This report follows a nanobody, a single-domain antibody of 115 residues, as it is changed step by step against a carrier domain-containing protein from Actinomycetes. Carrier domains typically shuttle intermediates between enzymes on a flexible arm attached to a conserved serine. All structures and outcomes here are computed by a structure prediction model; no assay has measured them.

Target sequence: MTHPDPAPRPELVALVRQAWAEVLDTDEDAVPLETGFFEAGGNSMLLVLLGDVLGDTAGTPLDPVELFQHSTVRAQAGLLAEVEQGAQPHA

The site combines helix residues F38, E39, S44, M45, V48, P64, V65, F68 and Q69 with loop residues G42, N43 and S71. It offers greasy, partly aromatic surface beside polar groups and one acidic side chain, E39.

Starting binder sequence: QVQLVESGGGLVQAGGSLRLSCAASGFTNNDYDGYWYRQAPGKEREWVAAIIFLFGLAEYADSVKGRFTISRDNAKNTVYLQMNSLKPEDTAVYYCYVQGEGDYWGQGTQVTVSA

In silico complex, binder last:
Amino acid sequence: MTHPDPAPRPELVALVRQAWAEVLDTDEDAVPLETGFFEAGGNSMLLVLLGDVLGDTAGTPLDPVELFQHSTVRAQAGLLAEVEQGAQPHA
Amino acid sequence: QVQLVESGGGLVQAGGSLRLSCAASGFTNNDYDGYWYRQAPGKEREWVAAIIFLFGLAEYADSVKGRFTISRDNAKNTVYLQMNSLKPEDTAVYYCYVQGEGDYWGQGTQVTVSA
Repeated sequence: MTHPDPAPRPELVALVRQAWAEVLDTDEDAVPLETGFFEAGGNSMLLVLLGDVLGDTAGTPLDPVELFQHSTVRAQAGLLAEVEQGAQPHA
Repeated sequence: QVQLVESGGGLVQAGGSLRLSCAASGFTNNDYDGYWYRQAPGKEREWVAAIIFLFGLAEYADSVKGRFTISRDNAKNTVYLQMNSLKPEDTAVYYCYVQGEGDYWGQGTQVTVSA
């Protein structure tokens, strides 16, 4: 139940997509929504940076393991929705 | 300096298995991510799998999930790709790519899967 199947709110998707664009140094329009971070050109150091960028946006630290497990823009938007509601992501 | 040598490719019948190795030399530590890519004739190079040093976790392209396993042996500085249930569509040159202190590509190893 902590992983909603419905599409996350467009504003959260846009937030994550923008963070990916910054981290991958590319245009936001070029960031895929359903492609995994490592397939899209990510690596371990960029994953840590992505966690810092998203954590600053969300106002709370994000665990790089959770970002790895939610590998797409849409999946990470879902993770942010859980954090926004004050719920702790399940370990 | 840093060099990657792929091995283990060859000709195999559909349904068969191969294990690719990517021996890395010249690295000063184990802080590198390992990747396998492949390129079939006339097609773009495509990502197959990654294993990251940060957590030792692996990710796979949808086309190979459940059939391929990427792994690493830090003592040998070697990244592996175990390929099971091979299909003719898996025929390609497979490239090892390592990213850490720099970006390094191997020379590629041919995998040919016959019907």

Binder numbering is sequential along the chain. In the starting model, CDR1 residue D33 hydrogen-bonds to the side chain and backbone of target S44, and Y35 to the backbone of G42. In CDR2, I52, F53, F55 and L57 cover greasy surface and S44, while E59 hydrogen-bonds to S71. Q99 in CDR3 reaches N43, and framework residue W47 packs against E39. Each variant below is compared with the best design so far.

## Trial 1: I52E

Tried I52E in CDR2; binding to the target rises by a large margin, per the model. I52 packs against target F38 and F68. E52 keeps both contacts and adds a hydrogen bond to S44, a plausible source of the gain, since isoleucine's side chain cannot form one. Nearby, binder Y35 now also packs on F38, and the backbone of F53 bonds to S44. The substitution is carried forward.

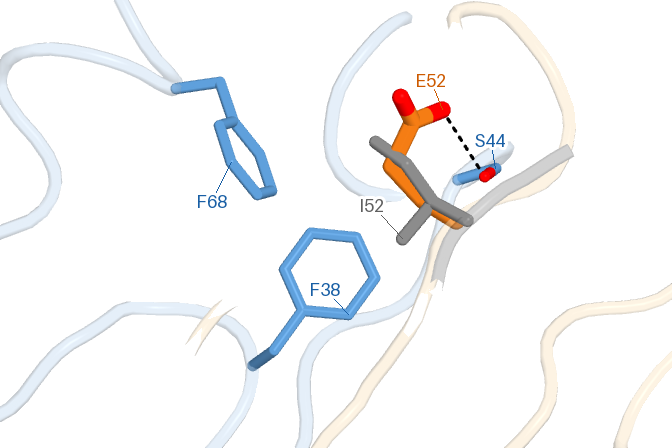
Close-up of I52E, with the old side chain in gray, the new one in orange and target residues F38, S44 and F68 in blue. Here and below, any dashes link polar atoms that lie close in one sampled model; the text follows the consensus of the predictions, so the two can differ.

## Trial 2: F53I

Per the model, F53I probably impairs recognition of the target. F53, in CDR2, packs on target S44 and M45, and its backbone hydrogen-bonds to S44. I53 retains only a marginal contact with S44. The smaller, non-aromatic side chain probably covers this patch less well. The best design so far keeps F53.

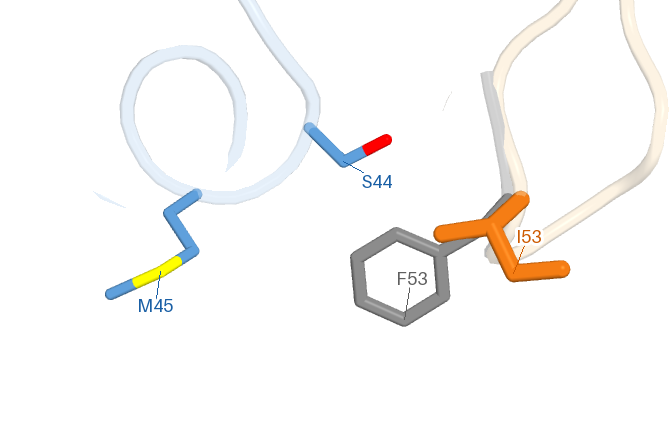
Close-up of F53I beside target residues S44 and M45.

## Trial 3: N30S and L57R

The likely effect of N30S with L57R is that binding gets much weaker. N30, in CDR1, has no steady target contact, whereas L57, in CDR2, packs on target V65 and F68. The model finds no dependable placement for this variant, so its new contacts cannot be read. Putting a positive charge against greasy surface may be the problem, but the pair is not separated. Neither substitution is kept.

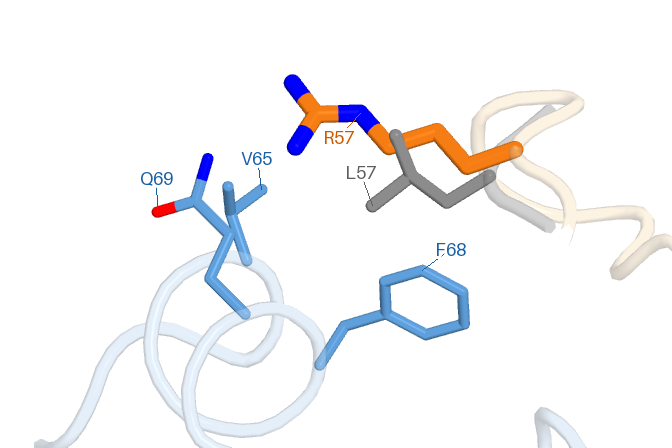
Close-up of L57R beside target residues V65, F68 and Q69.

## Trial 4: E59F and Q99N

The binder is changed by E59F in CDR2 and Q99N in CDR3. What follows for binding is a predicted enhancement. E59 packs on target G36, bonds to the backbone of F38 and sits near the like-charged E39. F59 instead packs on F38, F68 and S71, so trading charge for an aromatic ring probably suits this surface. N99 keeps the contacts of Q99 with N43. Binder L54 and F55 also gain contact with F68, while E52 loses its bond to S44. Both substitutions are carried forward, though their shares of the gain are unknown.

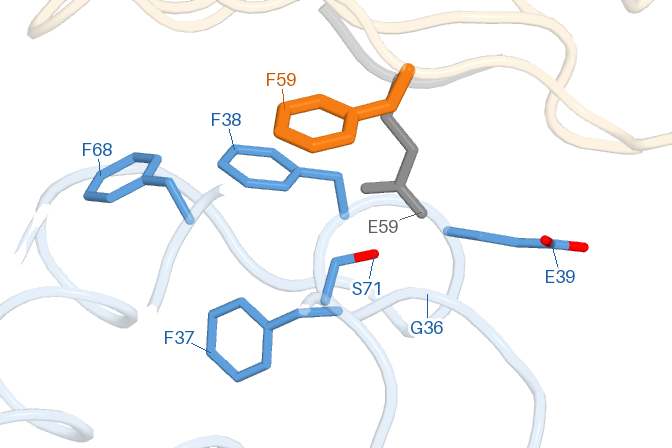
Close-up of E59F beside target residues G36, F37, F38, E39, F68 and S71.

## Trial 5: D33S and F59L

When D33S and F59L are applied together, contact with the target should weaken greatly. D33 bonds to the side chain and backbone of target S44, and F59 packs on F38, F68 and S71. The variant's position on the target is unresolved in the model. Losing the negative charge at 33 may matter, as may losing the ring at 59; this pair cannot say which. The best design so far is unchanged.

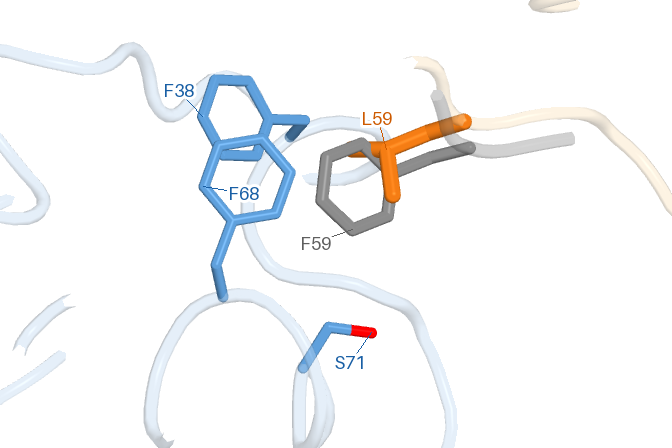
Close-up of F59L beside target residues F38, F68 and S71.

## Trial 6: F55W and L57N

Given F55W and L57N, both in CDR2, the variant is expected to fall short of the best design so far in binding the target. F55 packs on target P64, V65 and F68; W55 keeps P64 and F68 but loses V65. L57 packs on F68, while N57 makes only slight contact there. A bulkier ring and a polar side chain both seem to fit this greasy patch less well, with their effects unseparated. F55 and L57 stay.

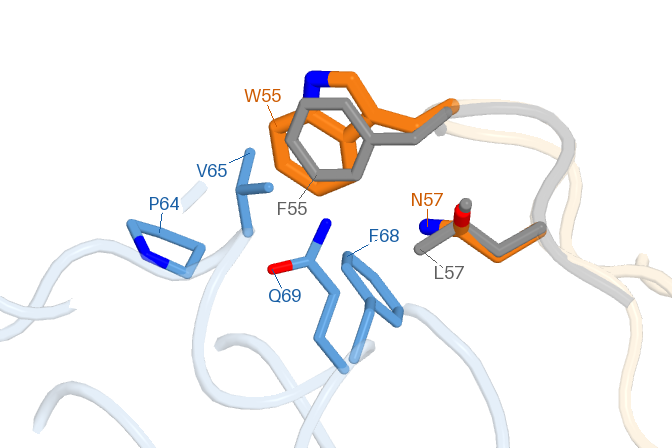
Close-up of F55W and L57N beside target residues P64, V65, F68 and Q69.

## Trial 7: D33E and L57Y

Tried D33E and L57Y; binding to the target drops by a large margin, per the model. D33 makes its paired hydrogen bonds to target S44, and L57 packs on F68. No trustworthy arrangement emerges for the variant. E33 preserves the charge but is longer, which may not suit the space near S44, although L57Y could also contribute. Neither change is adopted.

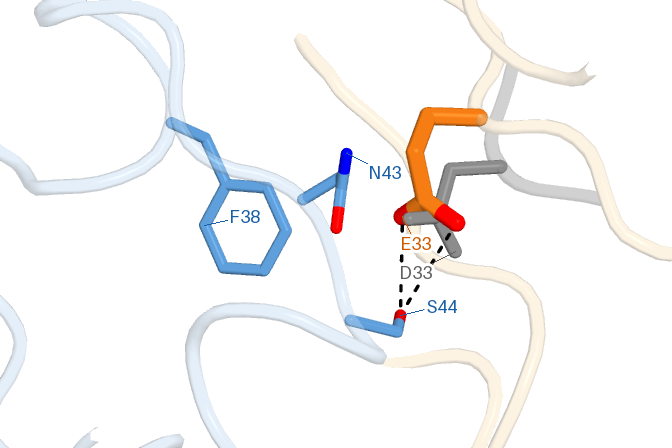
Close-up of D33E beside target residues F38, N43 and S44.

## Trial 8: D33I and N99D

Per the model, D33I with N99D probably impairs recognition of the target severely. D33 bonds to target S44, and N99 bonds to and packs on N43. The variant's binding position is too uncertain to show replacement contacts. Isoleucine's side chain cannot hydrogen-bond to S44, a likely handicap, but N99D changes at the same time. The best design so far retains D33 and N99.

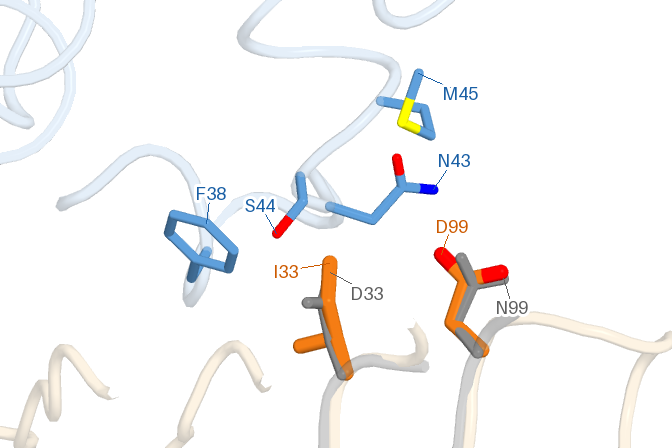
Close-up of D33I and N99D, laid onto the earlier design's pose, beside target residues F38, N43, S44 and M45.

## Trial 9: F55M

The likely effect of F55M is that binding gets weaker. In CDR2, F55 packs on target P64, V65 and F68. M55 remains against V65 and F68 but loses P64. Methionine is greasy yet lacks a ring, so it probably fills this patch less completely. As the only substitution here, it accounts for the predicted drop, and F55 is retained.

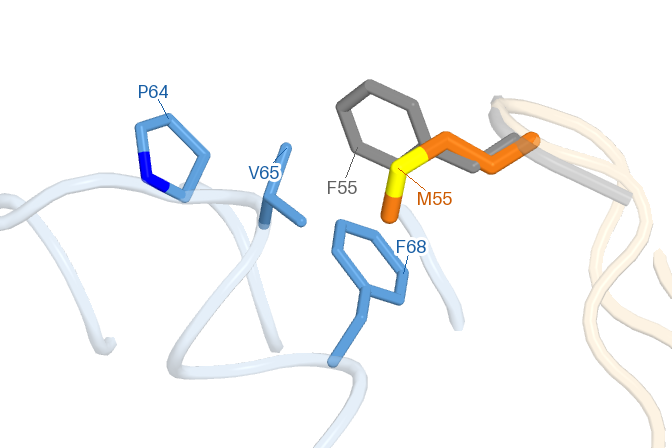
Close-up of F55M beside target residues P64, V65 and F68.

## Trial 10: L54F and F55L

The binder is changed by L54F and F55L, neighbours in CDR2. What follows for binding is a predicted impairment. L54 packs on target S44 and F68; F54 keeps only F68. F55 touches P64, V65 and F68; L55 loses P64. Binder L57 gains Q69, but F53 loses M45 and F59 loses F68. Swapping the ring's position probably disturbs the fit of the whole loop. The original order stays.

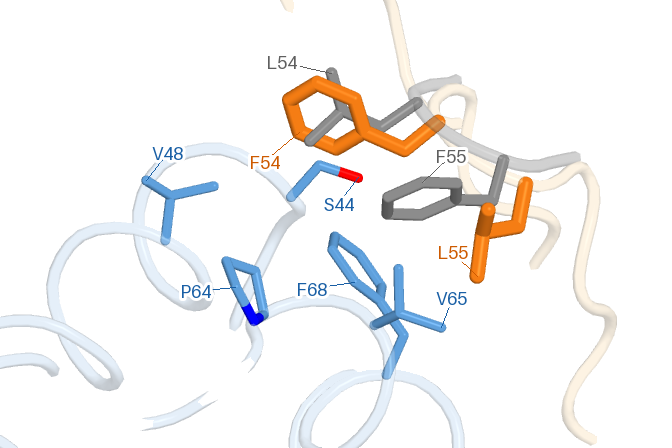
Close-up of L54F and F55L beside target residues S44, V48, P64, V65 and F68.

## Trial 11: D33I and F55Y

When D33I and F55Y are applied, contact with the target should weaken greatly. D33 supplies the hydrogen bonds to target S44, while F55 packs on P64, V65 and F68. The model gives no reliable view of the variant in place. Loss of the acidic group at 33 is a plausible cause, but any cost of the added hydroxyl at 55 remains hidden. Neither substitution is kept.

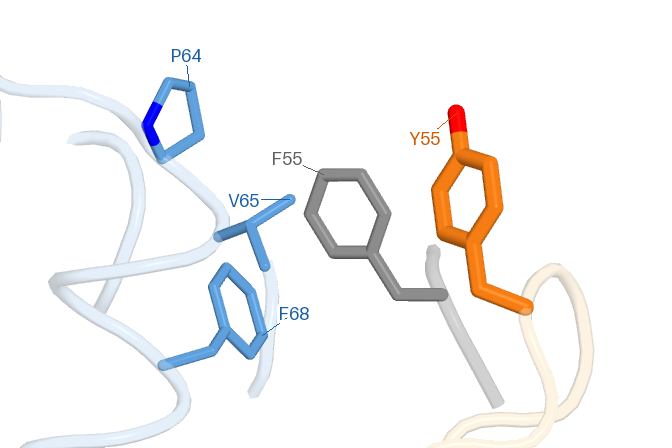
Close-up of F55Y, laid onto the earlier design's pose, beside target residues P64, V65 and F68.

## Trial 12: F59E and N99D

Given F59E and N99D, the variant is expected to fall short of the best design so far in binding the target. F59 packs on target F38, F68 and S71; E59 packs on G36 and bonds to the backbone of F38. D99 keeps the bond to N43 but not the packing. E52 regains its bond to S44, while L54 and F55 lose F68. The lost greasy contact probably outweighs the added polar ones. F59 and N99 remain.

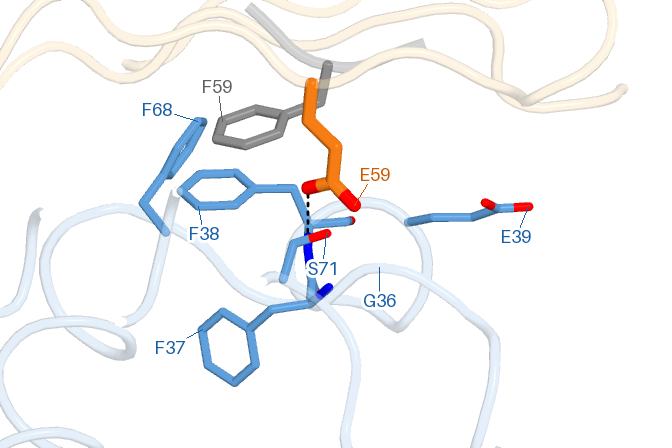
Close-up of F59E in the variant with N99D, beside target residues G36, F37, F38, E39, F68 and S71.

## Trial 13: L54I and F59E

Tried L54I and F59E, both in CDR2; binding to the target drops, per the model. I54 keeps the packing of L54 on target S44 but loses F68. E59 packs on G36 and F68 and bonds to S71, giving up F38. E52 again bonds to S44, and F55 loses F68. Reduced greasy contact is the likelier explanation, with the two effects unseparated. The best design so far is unchanged.

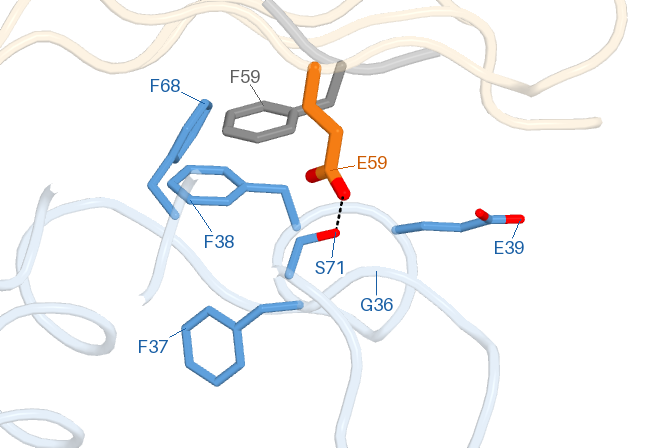
Close-up of F59E in the variant with L54I, beside target residues G36, F37, F38, E39, F68 and S71.

## Trial 14: D33N

Per the model, D33N probably impairs recognition of the target severely. D33, in CDR1, bonds to the side chain and backbone of target S44 and packs on it. The variant has no placement firm enough to read. Asparagine is close to aspartate in size but uncharged, so the negative charge itself probably matters here. With no second substitution, the predicted loss belongs to position 33, and D33 stays.

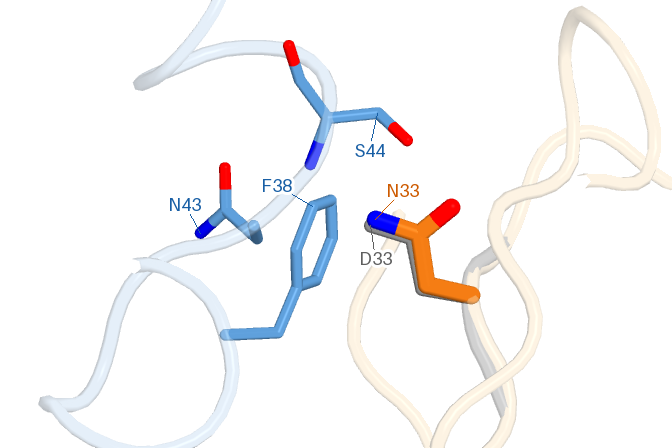
Close-up of D33N, laid onto the earlier design's pose, beside target residues F38, N43 and S44.

## Trial 15: L54A

The likely effect of L54A is that binding gets weaker. L54, in CDR2, packs on target S44 and F68. A54 has only a faint contact with F68, and neighbouring F53 loses M45. Alanine is probably too small to fill the space leucine occupies. The substitution stands alone, so the predicted loss is its own, and L54 is kept.

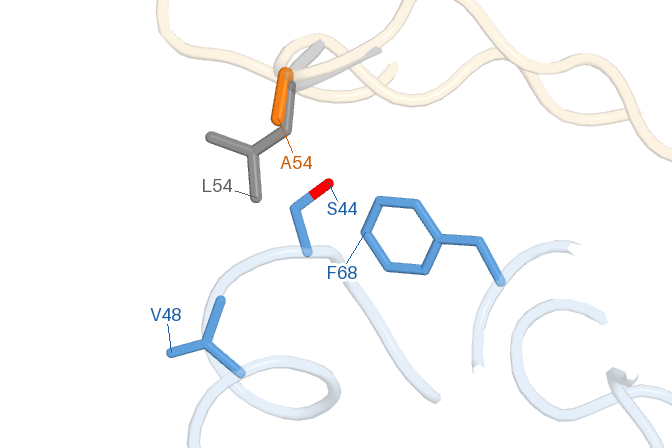
Close-up of L54A beside target residues S44, V48 and F68.

## Trial 16: F59Y and N99T

The binder is changed by F59Y in CDR2 and N99T in CDR3. What follows for binding is a predicted enhancement. Y59 still packs on target F38 and gains a hydrogen bond to the backbone of F68, while losing the packing on F68 and S71. T99 packs on N43 without the earlier bond. Binder L57 also reaches Q69. A ring that carries a polar group probably suits position 59, though the pair shares the credit. Both substitutions are carried forward.

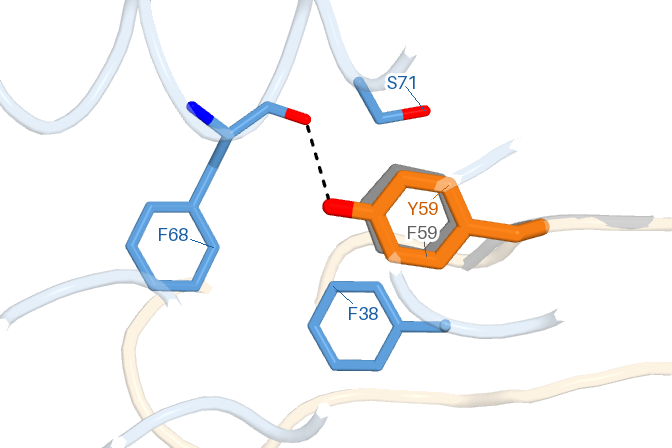
Close-up of F59Y beside target residues F38, F68 and S71.

## Trial 17: E52I and G100E

When E52I and G100E are applied, contact with the target should weaken greatly. E52, in CDR2, packs on target F38 and F68; G100, in CDR3, has no steady contact. The model cannot settle how this variant sits. Losing the acidic group at 52 may hurt, but a new charge at 100 may too. The best design so far keeps E52 and G100.

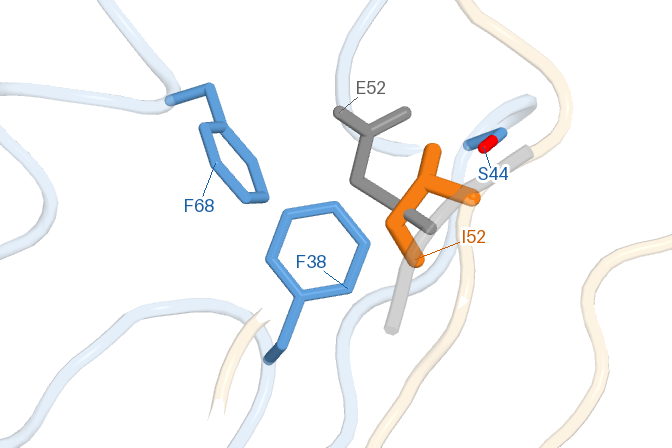
Close-up of E52I beside target residues F38, S44 and F68.

## Final design and what the target favors

The best design overall is the variant from trial 16. It differs from the start by I52E, E59Y and Q99T, and is predicted to bind far better.

Final binder sequence: QVQLVESGGGLVQAGGSLRLSCAASGFTNNDYDGYWYRQAPGKEREWVAAIEFLFGLAYYADSVKGRFTISRDNAKNTVYLQMNSLKPEDTAVYYCYVTGEGDYWGQGTQVTVSA

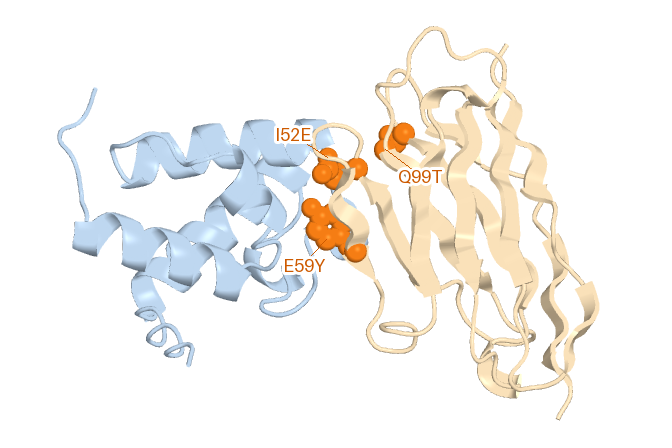
The whole final complex, with the target in pale blue, the binder in pale orange and the side chains that differ from the start as orange spheres.

The predictions favor a binder that places a short acidic side chain against target S44 and a greasy, largely aromatic CDR2 across F38, P64, V65 and F68. Position 33 is the most sensitive: every substitution of D33 is predicted to cost much binding, and D33N shows this on its own. The other changes there come in pairs, so the case against a longer acid is weaker.

At position 52, glutamate is favored over isoleucine. Its bond to S44 cannot be the whole reason, because the final design lacks that bond. Phenylalanine is favored at 53 and 55, where F53I and F55M each lose predicted binding alone. Leucine is favored at 54, where alanine is too small; at 57 it also looks best, but every alternative is tested in a pair.

Position 59 appears to want an aromatic ring, with tyrosine in the best design, and glutamate there accompanies weaker predicted binding. Position 99 tolerates small polar side chains near N43, though its own contribution is never isolated. The main things to avoid are losing the acid at 33, shrinking the greasy CDR2 side chains, and placing polar or charged groups where they face F68 and its greasy neighbours, unless, as at 52 and 59, the model shows that they keep useful packing.